User: The target is the putative long-chain-fatty-acid--CoA ligase FadD19 from Streptomyces.

Target sequence: MYPEEVEQALKSHPDVYDALVAGVPDPQWGHHVAAVVQVREGAARPSLEEIQSHCRDRLAGYKIPRQLVIAQAIQRSPSGKADYRWAREVAVAADR

Starting minibinder: GEDDYDLLAEFREVQAEAVRLYREALGASLDEVEQYYEMVQAMFAYLLPRARRRGRRLIRRIRAFQRRIARRFRRLLRRLA

Structure prediction before any mutation:
Amino acid sequence: MYPEEVEQALKSHPDVYDALVAGVPDPQWGHHVAAVVQVREGAARPSLEEIQSHCRDRLAGYKIPRQLVIAQAIQRSPSGKADYRWAREVAVAADR
Amino acid sequence: GEDDYDLLAEFREVQAEAVRLYREALGASLDEVEQYYEMVQAMFAYLLPRARRRGRRLIRRIRAFQRRIARRFRRLLRRLA
Repeated sequence: MYPEEVEQALKSHPDVYDALVAGVPDPQWGHHVAAVVQVREGAARPSLEEIQSHCRDRLAGYKIPRQLVIAQAIQRSPSGKADYRWAREVAVAADR
Repeated sequence: GEDDYDLLAEFREVQAEAVRLYREALGASLDEVEQYYEMVQAMFAYLLPRARRRGRRLIRRIRAFQRRIARRFRRLLRRLA
């Protein structure tokens, strides 16, 4: 499924430890997909362009994230389920 | 041309993905439904500017589908709110 497919592509990047995607409303651009990424300890922070290039080799164009946010840790429920509201909030805050 | 075929192929993929996300949304939490709705809308935000370079017939088809799927998501969100 689309969210997991993008997250899997992100996690295949050698510097990415974990990731969630969020759909984000954007009054200026309508809507976009944000990647919220936890970088592996000791790895350099990837740029948005590096992430997009990595994803372009693996995903159709409409699935490519247009925003990248680096987080210290990805928030998940105690059962390990993705917290998409958290991911969206983080992405909205960073977009400001 | 071949560029037109590529865009039409992308539209078909977006339609299938939107339907799949809507089907998942029927059994999902409010948080998940909000996520799926925004991701569907993001796909159209990608597709519509590209369609504007190709002509109004394709734009009308894309917008018609977008309106139908968005209405279904909004009904579901109201029910869960």

All structures and binding outcomes here are computed predictions, not measurements.

The first step puts proline in place of Glu34, which forms salt bridges from the binder's second helix to target Arg85 and Arg88. Does that weaken or strengthen binding?

Expert: It greatly weakens predicted binding, so the starting design remains the incumbent, the best so far. Pro34 has no lasting contact with the target. Losing the salt bridges probably hurts, and proline may also distort the helix.

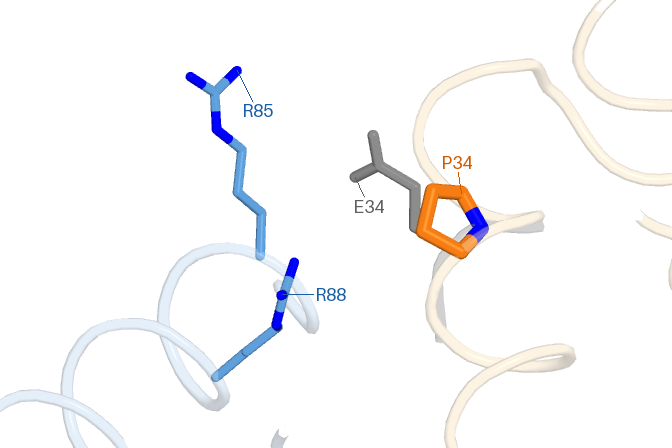
Proline in place of Glu34 near target Arg85 and Arg88, with the old side chain gray, the new one orange and target residues blue. In every panel, a dashed line is a polar contact in that particular model; the text counts only contacts that most of the models share.

User: Next come arginine in place of Glu17, glutamine in place of Asp31 and isoleucine in place of Met43. Glu17 hydrogen-bonds to the target backbone at Tyr2, Asp31 does so at Tyr84 and Arg85, and Met43 rests on target Tyr2 and Tyr62. Is affinity better than the incumbent's?

Expert: No, predicted affinity is far poorer. No reliable bound arrangement emerges, so there are no new contacts to show which edit is responsible.

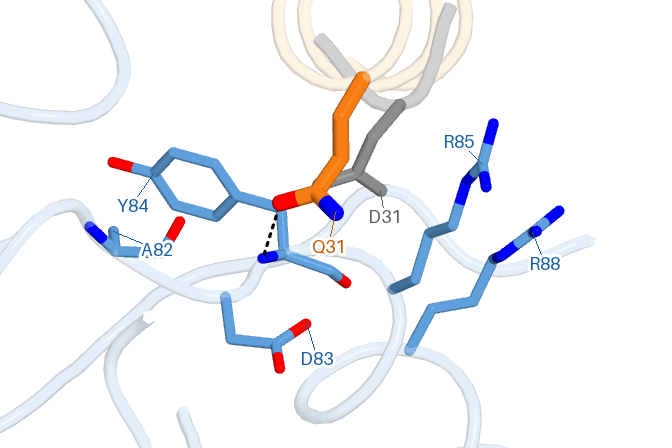
Glutamine in place of Asp31, near target Asp83, Tyr84 and Arg85.

User: What's the verdict on isoleucine in place of Glu17, glutamine in place of Glu34 and glutamate in place of Ala42? Glu17 meets target Tyr2, Glu34 pairs with target Arg85 and Arg88, and Ala42 lies against target His31 and His32.

Expert: Very unfavourable, with much weaker binding expected and the binder's placement uncertain. Lost charge pairing or crowding at the histidines could each contribute.

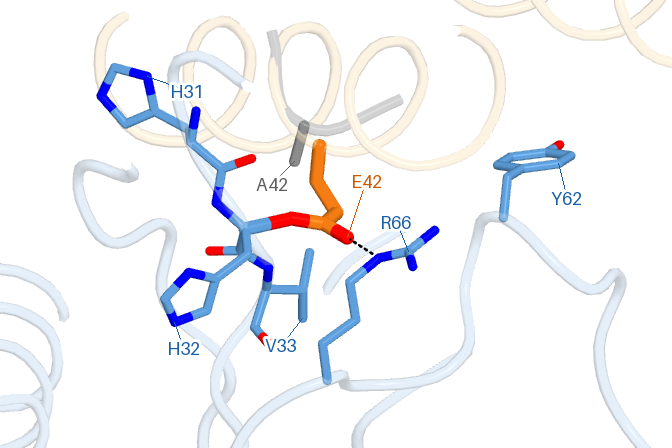
Glutamate in place of Ala42, near target His31, His32 and Val33.

User: Would phenylalanine in place of both Glu13 and Glu34, with glutamate in place of Leu30, be a gain or a loss? Glu13 touches target Tyr62, Leu30 grazes target Arg85, and Glu34 bridges to that arginine and Arg88.

Expert: A large predicted loss. Phe13 still touches target Tyr62, but neither Glu30 nor Phe34 holds a contact. Binder Asp31 gains a salt bridge to target Arg85, apparently too little to compensate.

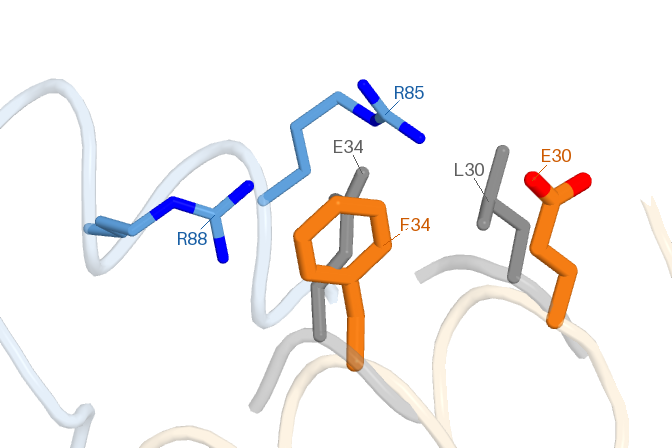
Phenylalanine in place of Glu34 and glutamate in place of Leu30, near target Arg85 and Arg88.

User: Take arginine in place of Glu13, where the first helix meets target Tyr62. Would this variant outcompete the incumbent?

Expert: Plausibly not; they are modelled as evenly matched, and the incumbent stays. Arg13 keeps the tyrosine contact, while binder Ala45 and Pro49 reach target Trp29. Tolerating a reversed charge suggests that the side chain's flexible stem matters more here than its tip.

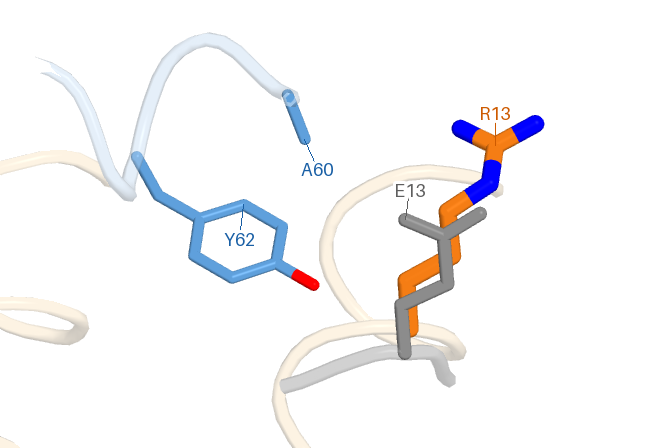
Arginine in place of Glu13, near target Ala60 and Tyr62.

User: Categorise this step as affinity-enhancing, reducing or neutral: aspartate in place of Glu17, proline in place of Glu34 and arginine in place of Glu38. Glu17 contacts target Tyr2 and Glu34 the target arginines, while Glu38 touches target Gly23 and Pro25 and hydrogen-bonds to His31.

Expert: Affinity-reducing, by prediction. Asp17 hydrogen-bonds to target Tyr62 and pairs with Lys63, Pro34 loses contact, and Arg38 lies against target Gly23, His31 and the similarly charged Arg88. Removing acids near arginines probably costs binding, though the combination fares less badly than the proline alone.

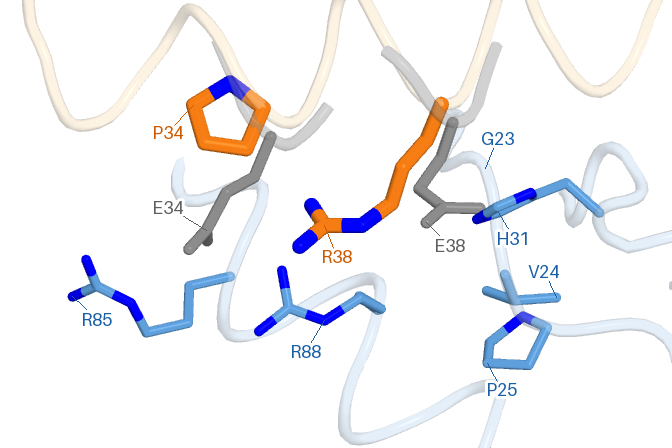
Arginine in place of Glu38 and proline in place of Glu34, near target His31, Arg85 and Arg88.

User: Now tryptophan in place of both Asp31 and Met43, with threonine in place of Gln35. Asp31 holds the target backbone at Tyr84 and Arg85, Gln35 holds it at Val21 and Gly23, and Met43 touches target Tyr2 and Tyr62. Does binding weaken or strengthen?

Expert: It weakens sharply in the prediction. Trp43 adds a hydrogen bond to target Tyr2, but Trp31 and Thr35 merely lean on target Arg85 and Tyr84, respectively. Their missing backbone hydrogen bonds are a plausible cause, though no edit is isolated.

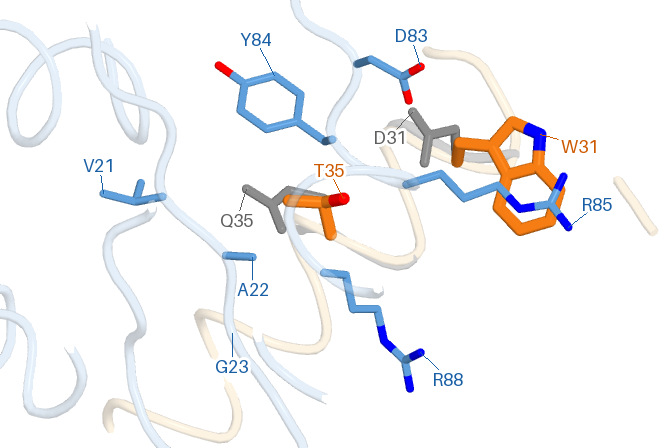
Threonine in place of Gln35 and tryptophan in place of Asp31, near target Val21, Gly23, Tyr84 and Arg85.

User: Does isoleucine in place of Ala42, against target His31 and His32, give better affinity than the incumbent has?

Expert: No, computed affinity is much poorer, and the binder finds no convincing position. Since this edit stands alone, it suggests that the space fits a methyl group but not a larger, branched side chain.

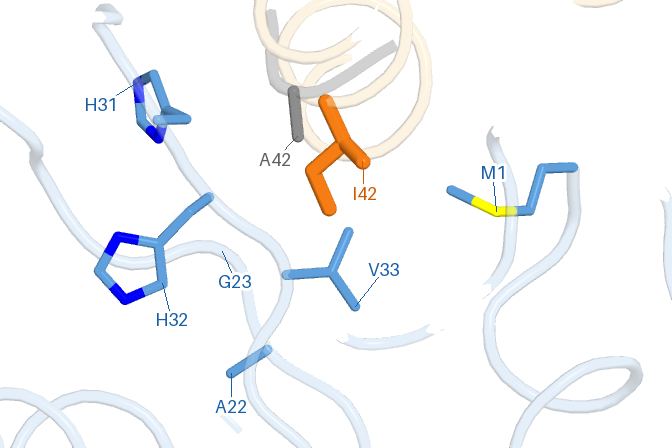
Isoleucine in place of Ala42, near target His31, His32 and Val33.

User: What's the verdict on lysine in place of Glu24, serine in place of Glu34 and phenylalanine in place of Met39? Glu24 touches target Met1, Glu34 the target arginines, and Met39 target Tyr2, Pro3 and Val21.

Expert: Unfavourable, with weaker predicted binding. Lys24 only brushes target Glu4, Ser34 holds no contact, and Phe39 sits against target Pro3, Val21, Ala22 and Val33. The lost salt bridges are again suspect, but the other edits may share the blame.

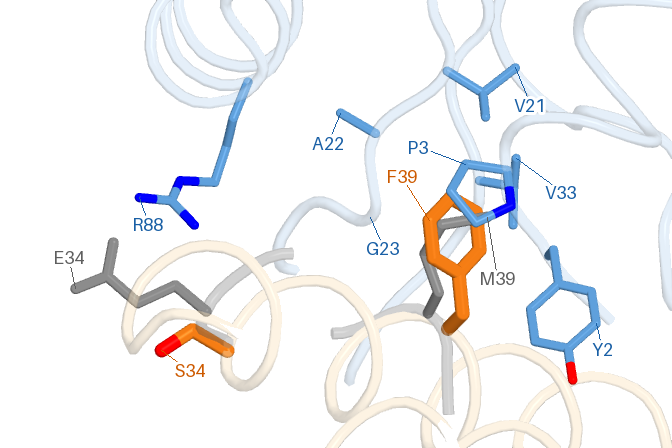
Phenylalanine in place of Met39 and serine in place of Glu34, near target Pro3, Val21, Val33 and Arg88.

User: Would tryptophan in place of Glu13, beside target Tyr62, be a gain or a loss?

Expert: A predicted loss. Trp13 still meets the tyrosine, but binder Glu17 loses its hydrogen bond to the target's Tyr2 backbone. Unlike flexible arginine, the rigid ring may nudge the first helix out of position.

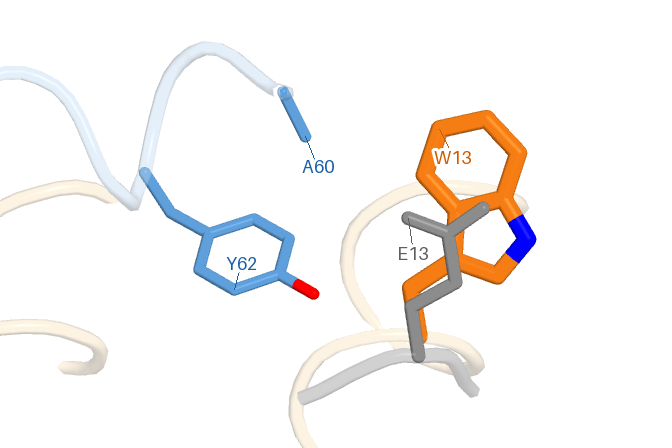
Tryptophan in place of Glu13, near target Ala60 and Tyr62.

User: Binder Gln35 hydrogen-bonds to the target backbone at Val21 and Gly23 and touches Ala22 and Tyr84. Would a variant with asparagine in place of Gln35 outcompete the incumbent?

Expert: Yes, the predictions suggest it would, and it becomes the incumbent. Asn35 has the same partners, so the contacts alone don't explain the gain. A shorter side chain may make those bonds while giving up less freedom of movement.

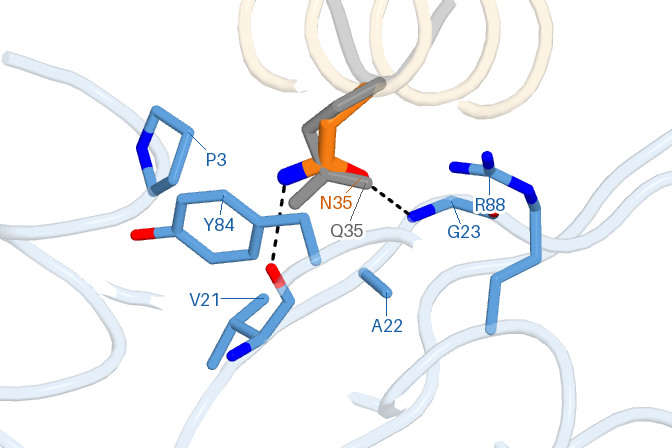
Asparagine in place of Gln35, near target Val21, Ala22, Gly23 and Tyr84.

User: With Asn35 carried forward, categorise arginine in place of Pro49, a second-helix residue with no stable target contact.

Expert: Affinity-neutral as modelled, so it isn't kept. Arg49 reaches target Trp29 and Arg66. Arginine pairs well with aromatic rings, but repulsion from the target's Arg66 may cancel that benefit.

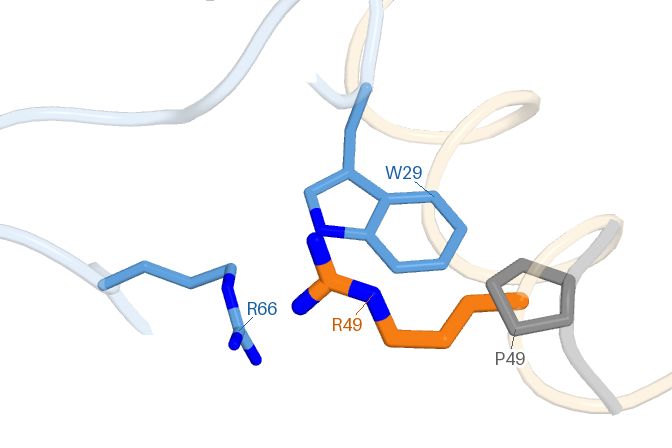
Arginine in place of Pro49, near target Trp29 and Arg66.

User: Consider valine in place of Glu32, methionine in place of Glu38 and leucine in place of Ala42. Glu32 grazes target Lys81, Glu38 meets target Gly23, Pro25 and His31, and Ala42 adjoins target His31 and His32. Do these weaken or strengthen binding?

Expert: They greatly weaken expected binding, leaving no dependable picture of the complex. Crowding at position 42 would fit the isoleucine result, although the other edits could matter too.

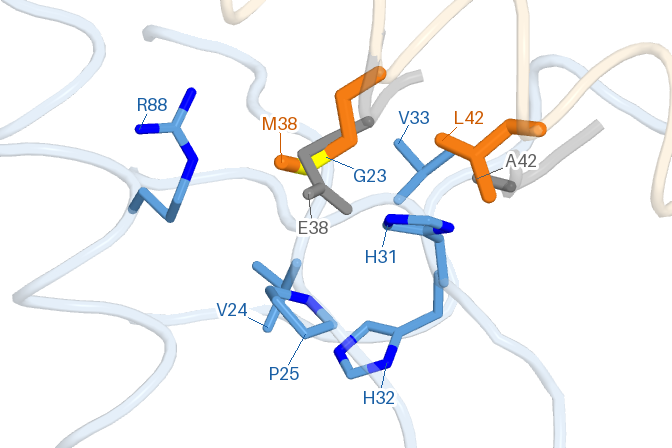
Methionine in place of Glu38 and leucine in place of Ala42, near target Gly23, His31 and His32.

User: Does aspartate in place of Glu38, which touches target Gly23 and Pro25 and hydrogen-bonds to His31, improve on the incumbent's affinity?

Expert: No, predicted affinity is about equal, and Glu38 stays. Asp38 keeps the hydrogen bond and gains a salt bridge to target Arg88, while binder Glu34 loses its own. The arginine seems simply to change partners.

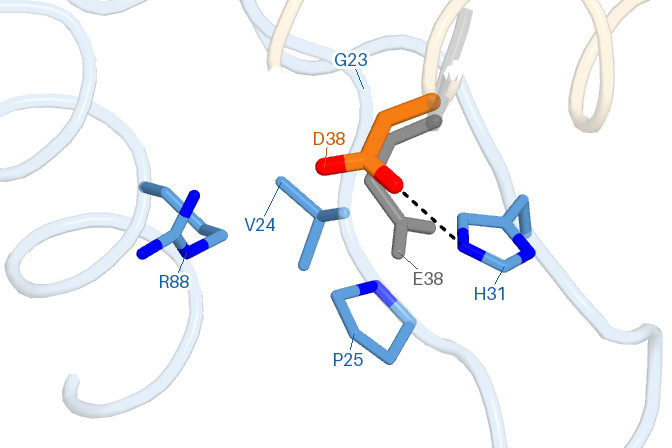
Aspartate in place of Glu38, near target Gly23, His31 and Arg88.

User: What's the verdict on tyrosine in place of Leu21, aspartate in place of Ala42 and glutamine in place of Tyr46? Leu21 touches target Tyr2, Ala42 target His31 and His32, and Tyr46 target Gly61 and Tyr62.

Expert: Strongly unfavourable for predicted binding. Tyr21 hydrogen-bonds to the target backbone at Met1 and Tyr2, Gln46 does so at Tyr62, and Asp42 pairs with target Arg66. These polar contacts may not repay the cost of burying a charge or losing the ring at position 46. Binder Met39 and Met43 also part from target Tyr2.

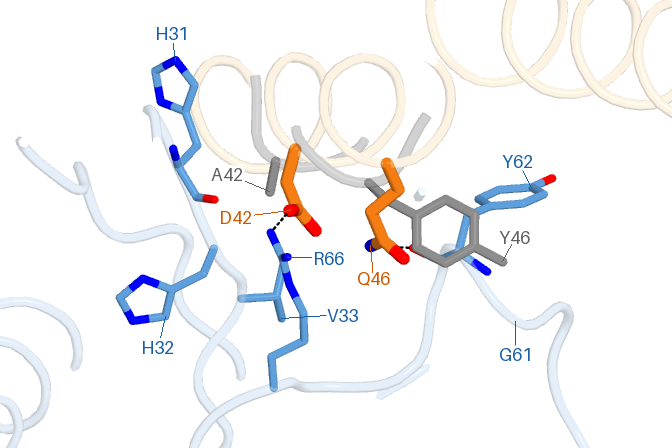
Aspartate in place of Ala42 and glutamine in place of Tyr46, near target His31, Tyr62 and Arg66.

User: In the incumbent, Met39 lies against target Tyr2, Pro3, Val21 and Val33. Would histidine in place of Met39 be a gain or a loss?

Expert: A loss, as computed. His39 keeps those neighbours and hydrogen-bonds to the target backbone at Val21 and Gly23, while binder Asn35 loses touch with target Ala22. A polar ring probably suits this greasy patch poorly, and it may intrude on Asn35.

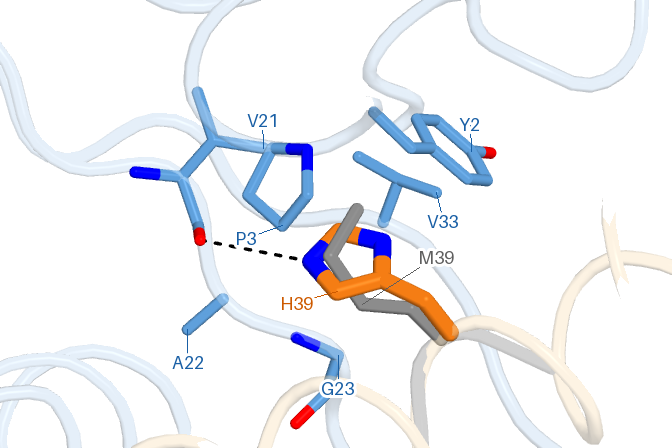
Histidine in place of Met39, near target Pro3, Val21, Gly23 and Val33.

User: Take alanine in place of Glu24, leucine in place of Met39 and arginine in place of Pro49. Glu24 touches target Met1, Met39 occupies that greasy patch, and Pro49 has no settled partner. Would this variant outcompete the incumbent?

Expert: Yes, plausibly, given its better predicted binding, and all three edits carry forward. Ala24 meets target Tyr2, Leu39 nestles against target Met1, Pro3, Ala22, Gly23 and Val33, and Arg49 reaches target Trp29 and Arg66. Binder Arg52 also joins that tryptophan. Better nonpolar packing is a possible reason. Arg49 alone is neutral, but no single edit can be credited.

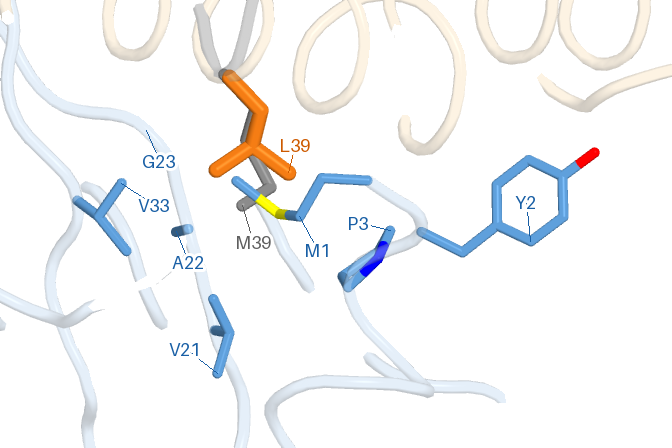
Leucine in place of Met39, near target Met1, Pro3, Ala22 and Val33.

User: Categorise methionine in place of Val14, serine in place of Gln41 and leucine in place of Met43. Val14 touches target Tyr62, Gln41 target His31, and Met43 now target Met1 and Tyr62.

Expert: Affinity-reducing in the prediction, so the incumbent stands. Met14 and Ser41 keep the old partners, while Leu43 trades target Met1 for Tyr2 and stays on Tyr62. Such small contact changes don't explain the loss.

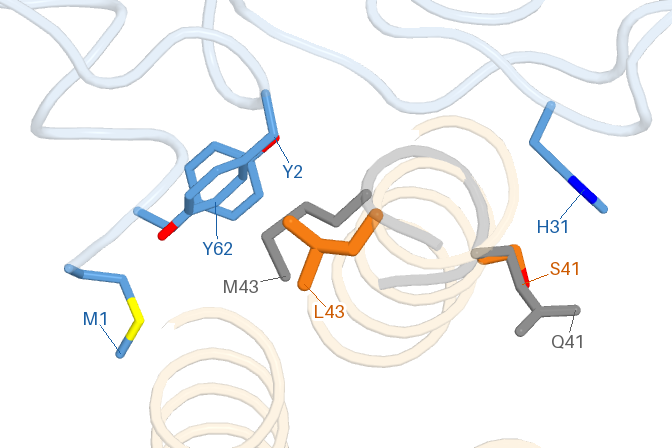
Leucine in place of Met43 and serine in place of Gln41, near target Met1, Tyr2, His31 and Tyr62.

User: Which design is best overall, and what does this target want from a binder?

Expert: The best carries Ala24, Asn35, Leu39 and Arg49. It is predicted to bind far better than the starting design, with a confidently modelled interface.

Final sequence: GEDDYDLLAEFREVQAEAVRLYRAALGASLDEVENYYELVQAMFAYLLRRARRRGRRLIRRIRAFQRRIARRFRRLLRRLA

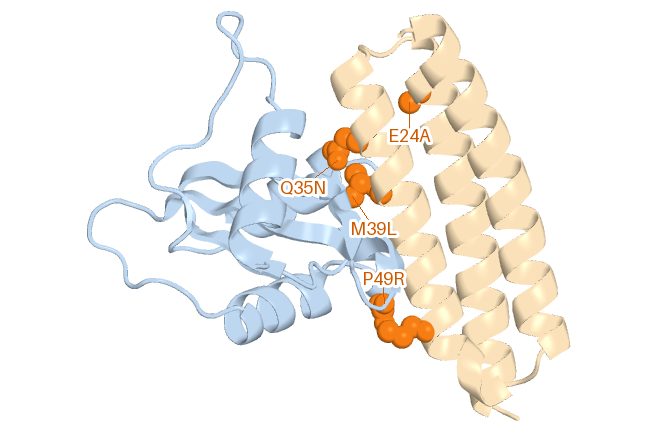
The final complex, with the target pale blue, the binder pale orange and side chains that differ from the start as orange spheres.

The predictions favour an interface carried mainly by the binder's second helix. Its polar anchors are Asp31 on the target backbone at Tyr84 and Arg85, Glu34 facing target Arg85 and Arg88, and a short amide, Asn35, on the target backbone at Val21 and Gly23. Either acid serves at binder position 38, beside target His31.

Further along, they favour an aliphatic side chain at 39 and a small alanine at 42. The best design also keeps Met43 and Tyr46 against target Tyr62 and places Arg49 by target Trp29, though none is shown to help on its own. On the first helix, Leu21 and Ala24 cover target Tyr2, and position 13 accepts glutamate or arginine.

The predictions argue against proline at 34, larger side chains at 42, histidine at 39 and tryptophan at 13. They also caution against adding hydrogen bonds or salt bridges at the expense of a snug fit.